# A helical minibinder against cyanobacterial shikimate kinase

The surface covered by this binder, on shikimate kinase from Cyanophyceae, was formed by two helices, the loop following one of them and the neighbouring strands. It mixed aliphatic side chains and a tyrosine with glutamates and arginines.

Target sequence: MSLVTALNGLDLFLVGLMGSGKTTIGKLLAESLGYTYVDTDSLIENVTGRSIPEIFASDGEAGFRQIETQVLEEVASYRRLVVATGGGIVIRPENWSYLQQGLVIWLDVPIPELLRRLEGDQNRPLLQTEAPATTLQALWEQRRDRYAQADLRIAIEASEDPEVTMQRILEVIPSVLKNSADSSPAEIET

The series of variants began from this 83-residue minibinder: PTPRERWLERAFRRARKLAREAPDRGAASAIDLLEAIARLRLAMQANDAEAGIAPMNRLKELYGGGSPELDQLGRDVADFFRQ

The two are predicted to dock like this:
């Protein structure tokens, strides 16, 4: 049975801190599976007509998180998506009711490598500080237990080519699907 | 969830079915449908009728105005905002 057939349209949700490679890996996965790539932060901006920083400025973090949950609910109702999520998607517990409708993959990159990747990036409000290493460490501490709820943890080392990472993910997915599919009750329509 | 929220969810289940079953027009068209439906849902949840106009028109454009389910969604949305 091919991987695409075994997935049966199951969405893939990528979670992890900013700079973890969700966009690059997500696009590679989508191309390999014949899936559609979606980025929840891009959707939020397109749907609201506002940038993420503008939403934070006008509605605060709580307002952004509410919009994020509403967009995630809509995304989760579709199939055959690879979804790159914002780094804070795991903060609100209700988001897990949507994430768990797909296969959740944590891209786990060490903080020093994240700092290297994000050097010079001025599009990240939470990193607009004099101490970005401290900020990333604090975010990781706040979120690590939530990311750990993912179905897969992919530990990524500094020198790994994204195509190699994508291939590792594809190789591991069948083991997780057998755990989920074989022991799951029959689909129940509501 | 309130009765109004349950009614909306049923209406959007139909719209999501339309998006999944739309003729293949390429990956961009699929995302355009998802965005239009998400935008419409946000407008309704905010009770912002003006914000609902553009996404509803976008859905009609993407389907060419011919789907019975899309026509029913349009009526449901209009009725929603009149309340």
């Amino acid at each position: 049975m091919s991987l695409v057939t075994a997935l049966n349209g199951l969405d893939l949700f990528l979670v992890g801190l900013m700079g973890s490679g969700k966009t690059t890996i997500g696009k590679l996965l989508a191309e390999s599976l014949g899936y559609t790539y979606v980025d929840t932060d891009s959707l939020i901006e397109n749907v609201t007509g506002r940038s993420i920083p503008e939403i934070f400025a006008s509605d605060g973090e709580a307002g952004f998180r509410q919009i994020e949950t509403q967009v995630l609910e809509e995304v989760a109702s579709y199939r055959r998506l690879v979804v790159a999520t914002g780094g804070g998607i795991v903060i609100r517990p209700e988001n897990w009711s949507y994430l768990q409708q797909g296969l959740v993959i944590w891209l786990d990159v060490p903080i020093p490598e994240l700092l290297r990747r994000l050097e010079g990036d001025q599009n990240r409000p939470l990193l607009q500080t004099e101490a970005p290493a401290t900020t990333l460490q604090a975010l990781w501490e706040q979120r690590r237990d939530r990311y750990a709820q993912a179905d897969l943890r992919i530990a990524i080392e500094a020198s790994e080519d994204p195509e190699v990472t994508m291939q590792r993910i594809l190789e591991v997915i069948p083991s997780v699907l057998k755990n989920s599919a074989d022991s799951s009750p029959a689909e129940i329509e509501t | 969830p309130t009765p109004r929220e349950r009614w909306l969810e049923r209406a959007f289940r139909r719209a999501r079915k339309l998006a999944r079953e739309a003729p293949d027009r390429g990956a961009a068209s699929a995302i355009d449908l998802l965005e239009a439906i998400a935008r419409l849902r946000l407008a309704m949840q905010a009770n912002d009728a003006e914000a609902g106009i553009a996404p509803m028109n976008r859905l009609k454009e993407l389907y060419g105005g011919g789907s019975p389910e899309l026509d029913q969604l349009g009526r449901d949305v209009a009725d929603f905002f009149r309340q």

All structures and outcomes here were computed, so statements about binding describe how good an interface looked in prediction, with no experiment behind them.

At the start, the binder's second helix laid Leu34, Ala38 and Leu42 across target Leu43, Val47, Gln70, Glu74 and Tyr78, while its first helix ran past target Ser77 and Tyr78. Binder Arg16 and Arg41 both formed salt bridges with target Glu74. Each round altered the best design so far, called the parent.

## The second helix over target Val47 and Glu74

Round 1 made the change A38L, which was predicted to strengthen binding. The alanine, in the binder's second helix, had touched only target Glu74. Leucine kept that contact and reached target Val47 and Val71, probably filling a hydrophobic space that a methyl group left open. Nearby, binder Leu34 settled against target Glu74, and binder Leu42 left target Gln70. This variant became the parent.

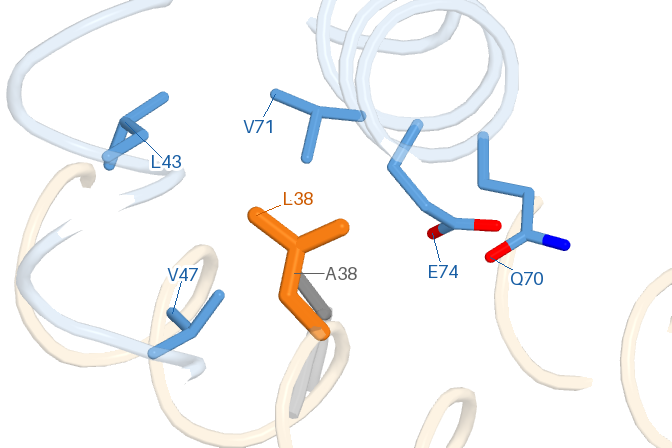
A38L, with the old side chain in gray, the new one in orange, and target residues including Val47, Val71 and Glu74 in blue. Each close-up shows one of several predicted models, with close polar atoms joined by dashes; the text goes by what most predictions agree on, which may be fewer bonds.

Round 2 combined L33M, E35D and R41N, and the modelled interaction became much weaker. Binder Glu35 had rested on target Leu43 and Val47 and hydrogen-bonded to Asn46, whereas the shorter aspartate hardly reached the surface. Asparagine at binder position 41 gave up the arginine's salt bridges to target Glu73 and Glu74. Position 33 only grazed target Tyr78 with either residue. The lost polar contacts seemed the likeliest cause, although the three changes were not separated. None was kept.

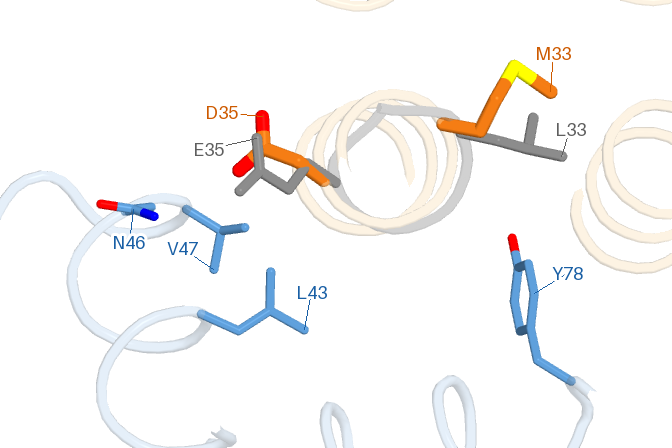
E35D and L33M beside target Leu43, Asn46, Val47 and Tyr78.

## The first helix and the target loop

With P23Y in round 3, the design was predicted to bind much more tightly. The proline, in the binder's first helix, had made no lasting contact. Tyrosine lay against target Tyr78 and hydrogen-bonded to the backbone of Arg79, a pairing well suited to a ring tipped with a hydroxyl. Removing a proline may also have eased the helix. Elsewhere, binder Phe12 met target Glu74, while some contacts with target Ser77 and Tyr78 dropped away. Tyr23 was carried forward.

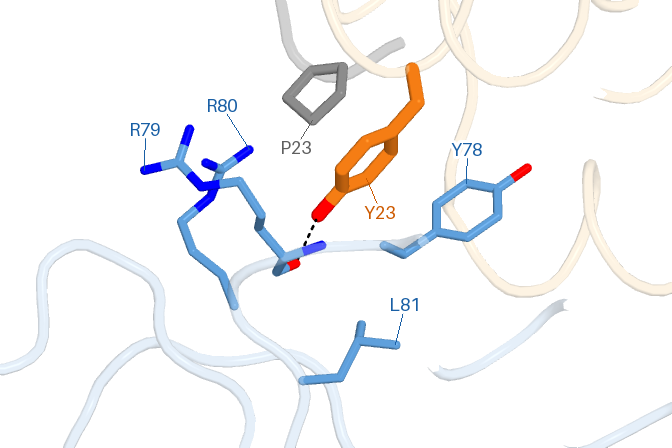
P23Y beside target Tyr78, Arg79, Arg80 and Leu81.

Round 4 tried Y23D at the same position and was predicted to weaken binding greatly. The aspartate formed a salt bridge with target Arg80, as did binder Asp24, but the packing on target Tyr78 and the bond to the Arg79 backbone were gone. Charge pairs on a loop compete with water, and these apparently could not repay the loss. The parent kept its tyrosine.

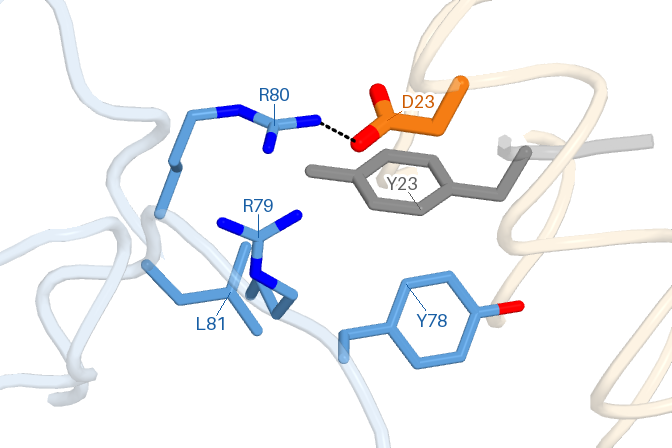
Y23D with the target segment from Tyr78 to Leu81.

## Between the two target helices

Round 5 brought R20K, L34Y and R39K together, giving what was expected to be a much weaker binder. Binder Leu34 had nestled among target Leu43, Glu74, Val75 and Tyr78. Tyrosine reached target Val38 but lost Glu74 and Val75, suggesting that the ring could not occupy the same space. Binder Lys39 stayed on target Val47 without the arginine's hydrogen bond to the Asn46 backbone, while binder Lys20 preserved the bond to target Ser77. Position 34 was a plausible culprit, but the round could not isolate it, and the parent stood.

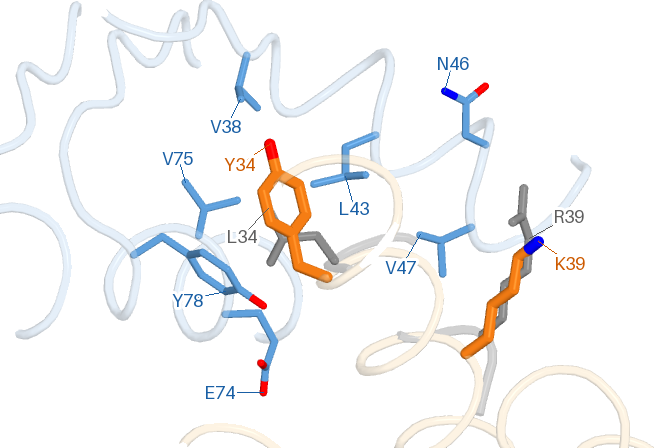
L34Y and R39K among target Val38, Leu43, Asn46, Val47, Glu74, Val75 and Tyr78.

In round 6, L38F made the modelled interaction weaker. Phenylalanine still touched target Val47, Val71 and Glu74, but traded Leu43 for Gln70. Around it, binder Arg41 lost its salt bridge to target Glu73, and binder Leu33 and Ile37 came off the surface. Since leucine had improved on alanine, the site seemed to have room for a medium side chain, with a rigid ring disturbing the neighbours. Leu38 stayed.

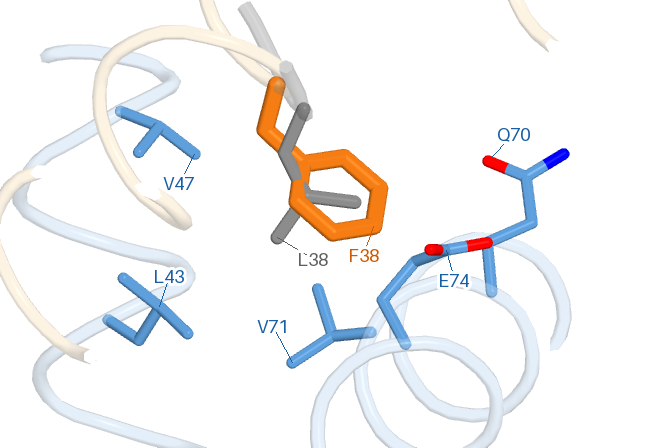
L38F facing target Leu43, Val47, Gln70, Val71 and Glu74.

## The rim from target Ser77 to Arg80

The round 7 variant, Y23E, was predicted to bind far more weakly. Glutamate only brushed target Tyr78 and made no hydrogen bond to the Arg79 backbone. Both acidic replacements had now fared poorly, which pointed to the tyrosine's packing and hydrogen bond as the valuable features. The change was dropped.

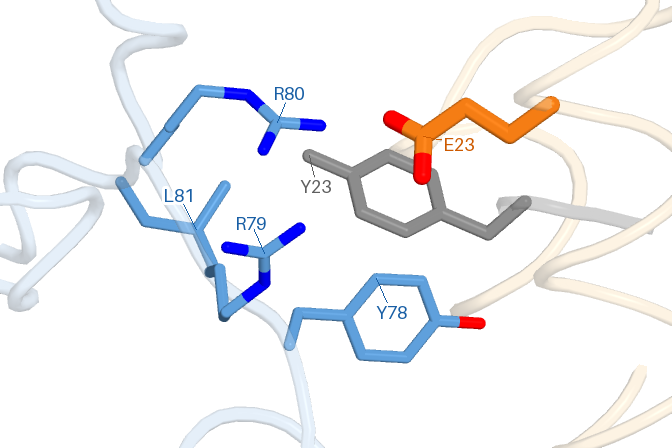
Y23E near target Tyr78, Arg79 and Arg80.

Round 8 introduced D24E and left predicted binding about the same. Binder Asp24 had no stable partner in the parent, and the longer glutamate reached target Arg80 to form a salt bridge. As in round 4, pairing with this arginine appeared to be worth little. The parent retained Asp24.

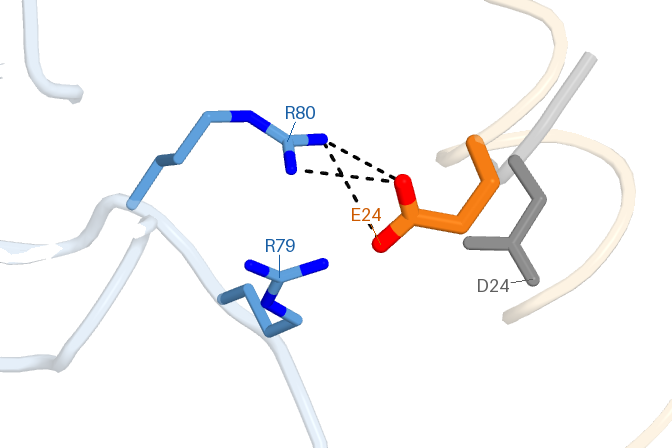
D24E next to target Arg79 and Arg80.

R20T, in round 9, made no appreciable difference to the modelled interaction. Threonine lost the arginine's hydrogen bond to the backbone of target Ser77 but sat against both Ser77 and Tyr78. Binder Arg16 also gained packing on target Glu73 and Ser77, and binder Arg41 on target Gln70. Either these contacts compensated or the hydrogen bond had contributed little. Arg20 remained.

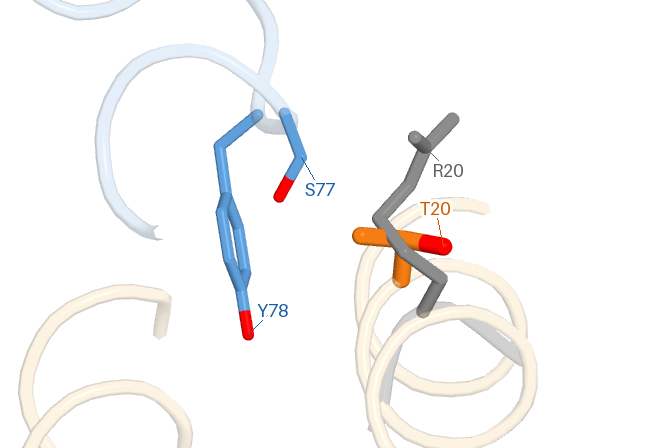
R20T alongside target Ser77 and Tyr78.

## Around target Glu74

Round 10 tested L38I, and the variant was expected to bind about as well as the parent. Isoleucine touched the same target residues as leucine: Leu43, Val47, Val71 and Glu74. Size and aliphatic character seemed to matter more here than where the side chain branched. The parent kept leucine.

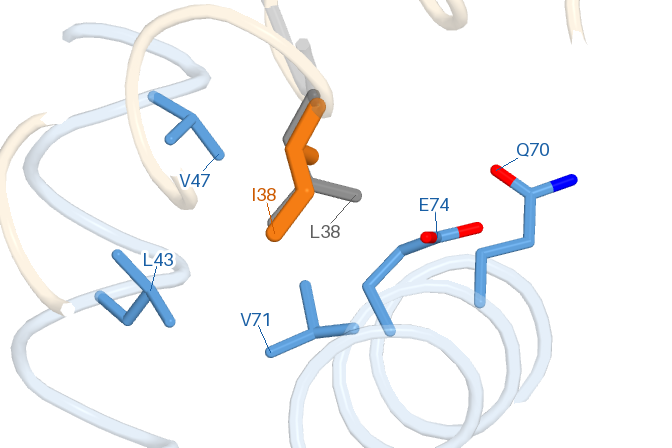
L38I among target Leu43, Val47, Val71 and Glu74.

Round 11 joined F12V, D24E and I37V, which together were predicted to strengthen binding. Binder Phe12 and Ile37 had both pressed on target Glu74, and the smaller valines scarcely touched it. Binder Glu24 again paired with target Arg80. Binder Arg16 and Arg41 gained packing on target Ser77 and Gln70 respectively, while binder Leu38 left target Leu43 and binder Gln45 lost a hydrogen bond to target Gln70.

These contacts did not clearly explain the gain. D24E alone had been neutral, so the valines probably played a part, perhaps by reducing hydrophobic crowding around a charged residue. All three changes passed into the new parent.

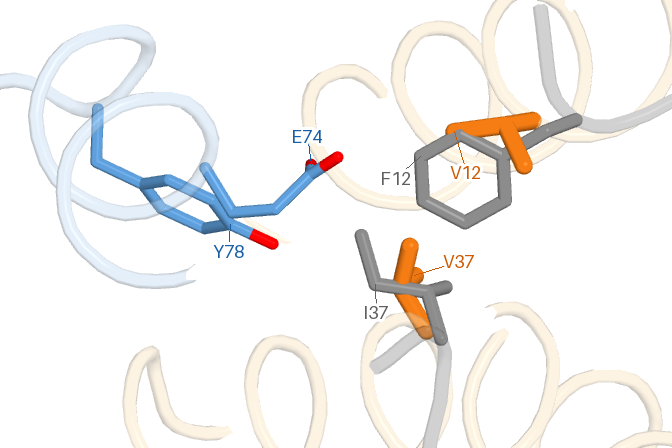
I37V and F12V with target Glu74 and Tyr78.

In round 12, L34K was predicted to weaken binding severely. The leucine had been enclosed by target Leu43, Glu74, Val75 and Tyr78. With lysine, no reliable binding arrangement emerged, so there were no new contacts to interpret. A charge was presumably costly in this largely hydrophobic hollow, and a need for a compact nonpolar residue would also fit the tyrosine variant of round 5. Leu34 was retained.

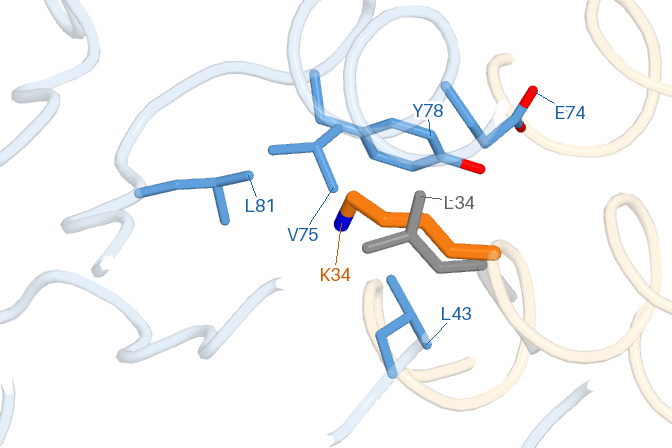
L34K shown with target Leu43, Glu74, Val75, Tyr78 and Leu81.

## The second helix beside target Tyr78

A30M came in round 13, and the modelled interaction grew much weaker. Binder Ala30 had sat against target Tyr78. Methionine held that contact and extended to target Leu81, but binder Tyr23 lost both its packing on target Tyr78 and its bond to the Arg79 backbone. Binder Arg20 also stopped packing against target Ser77. The longer side chain seemed to have displaced a more valuable neighbour, and it was not adopted.

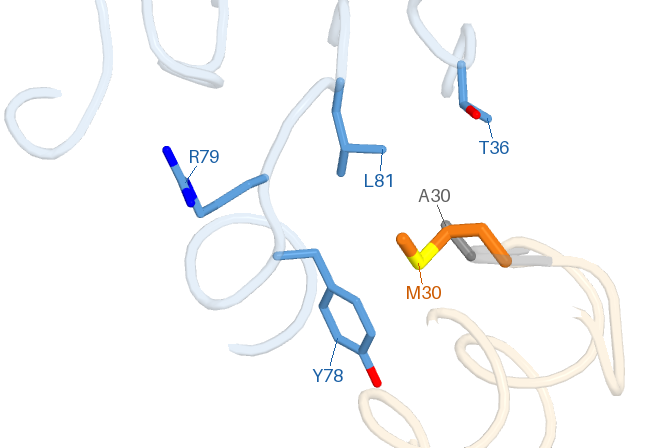
A30M near target Thr36, Tyr78, Arg79 and Leu81.

Round 14 made A30Y, and this design was expected to be a far weaker binder than the parent. The new tyrosine touched target Thr36 and Leu81 as well as Tyr78, and itself hydrogen-bonded to the Arg79 backbone. Yet binder Tyr23 and Arg20 lost the same contacts as with methionine. Alanine, which stayed, probably suited this position because it left room for Tyr23 at the loop.

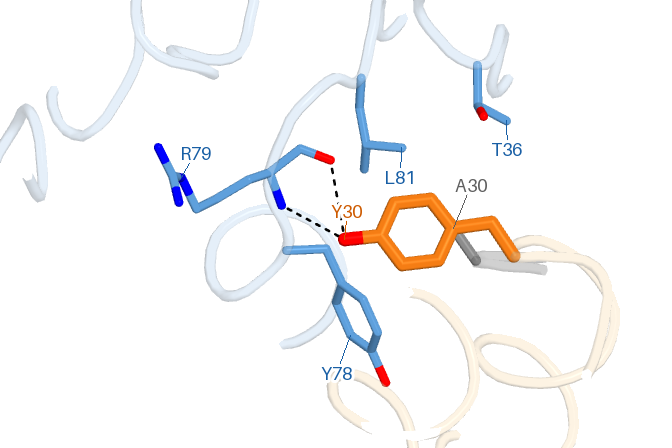
A30Y with target Thr36, Tyr78, Arg79 and Leu81.

## The edge at target Val47 and Thr48

With L42M in round 15, predicted binding was essentially unchanged. Methionine covered target Val47 and Thr48 just as leucine had, suggesting that this edge accepted either hydrophobic side chain. The parent kept Leu42.

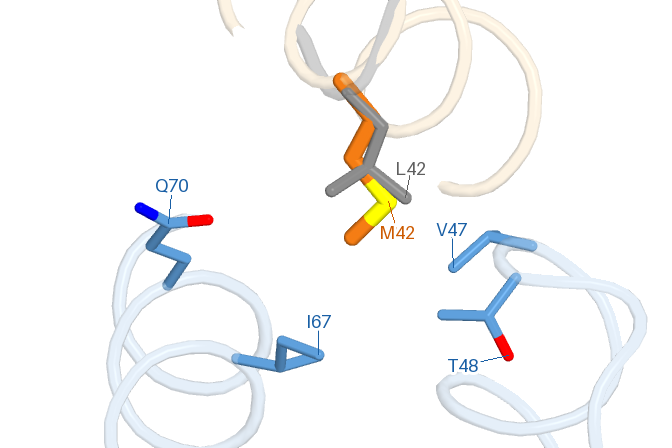
L42M beside target Val47, Thr48, Ile67 and Gln70.

## The interface as a whole

The best design overall was the round 11 variant, carrying F12V, P23Y, D24E, I37V and A38L. It was predicted to bind much more tightly than the start, and its interface was modelled with confidence.

Final sequence: PTPRERWLERAVRRARKLAREAYERGAASAIDLLEAVLRLRLAMQANDAEAGIAPMNRLKELYGGGSPELDQLGRDVADFFRQ

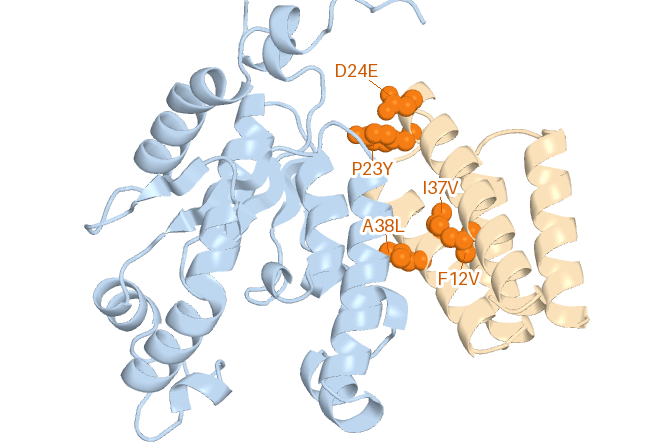
The final complex, with the target in pale blue, the binder in pale orange and the side chains that differ from the start as orange spheres.

The predictions favored an aliphatic stripe along the binder's second helix: leucine at 34 between target Leu43, Val75 and Tyr78, leucine or isoleucine at 38 over target Val47 and Val71, and leucine or methionine at 42. At the loop, they favored a tyrosine at binder position 23, lying on target Tyr78 and bonding to the Arg79 backbone, with a small alanine at binder position 30 leaving it space.

Long polar side chains bordered this core in the best model. Binder Arg16 and Arg41 paired with target Glu73 and Glu74, and binder Glu35 and Arg39 hydrogen-bonded to target Asn46, although none was tested alone. Binder positions 20 and 24 were more forgiving, and valines at 12 and 37 were favored as part of a combination. The things to avoid on the binder, by these predictions, were an acid at 23, bulk at 30, lysine and possibly tyrosine at 34, and either a very small or an aromatic side chain at 38.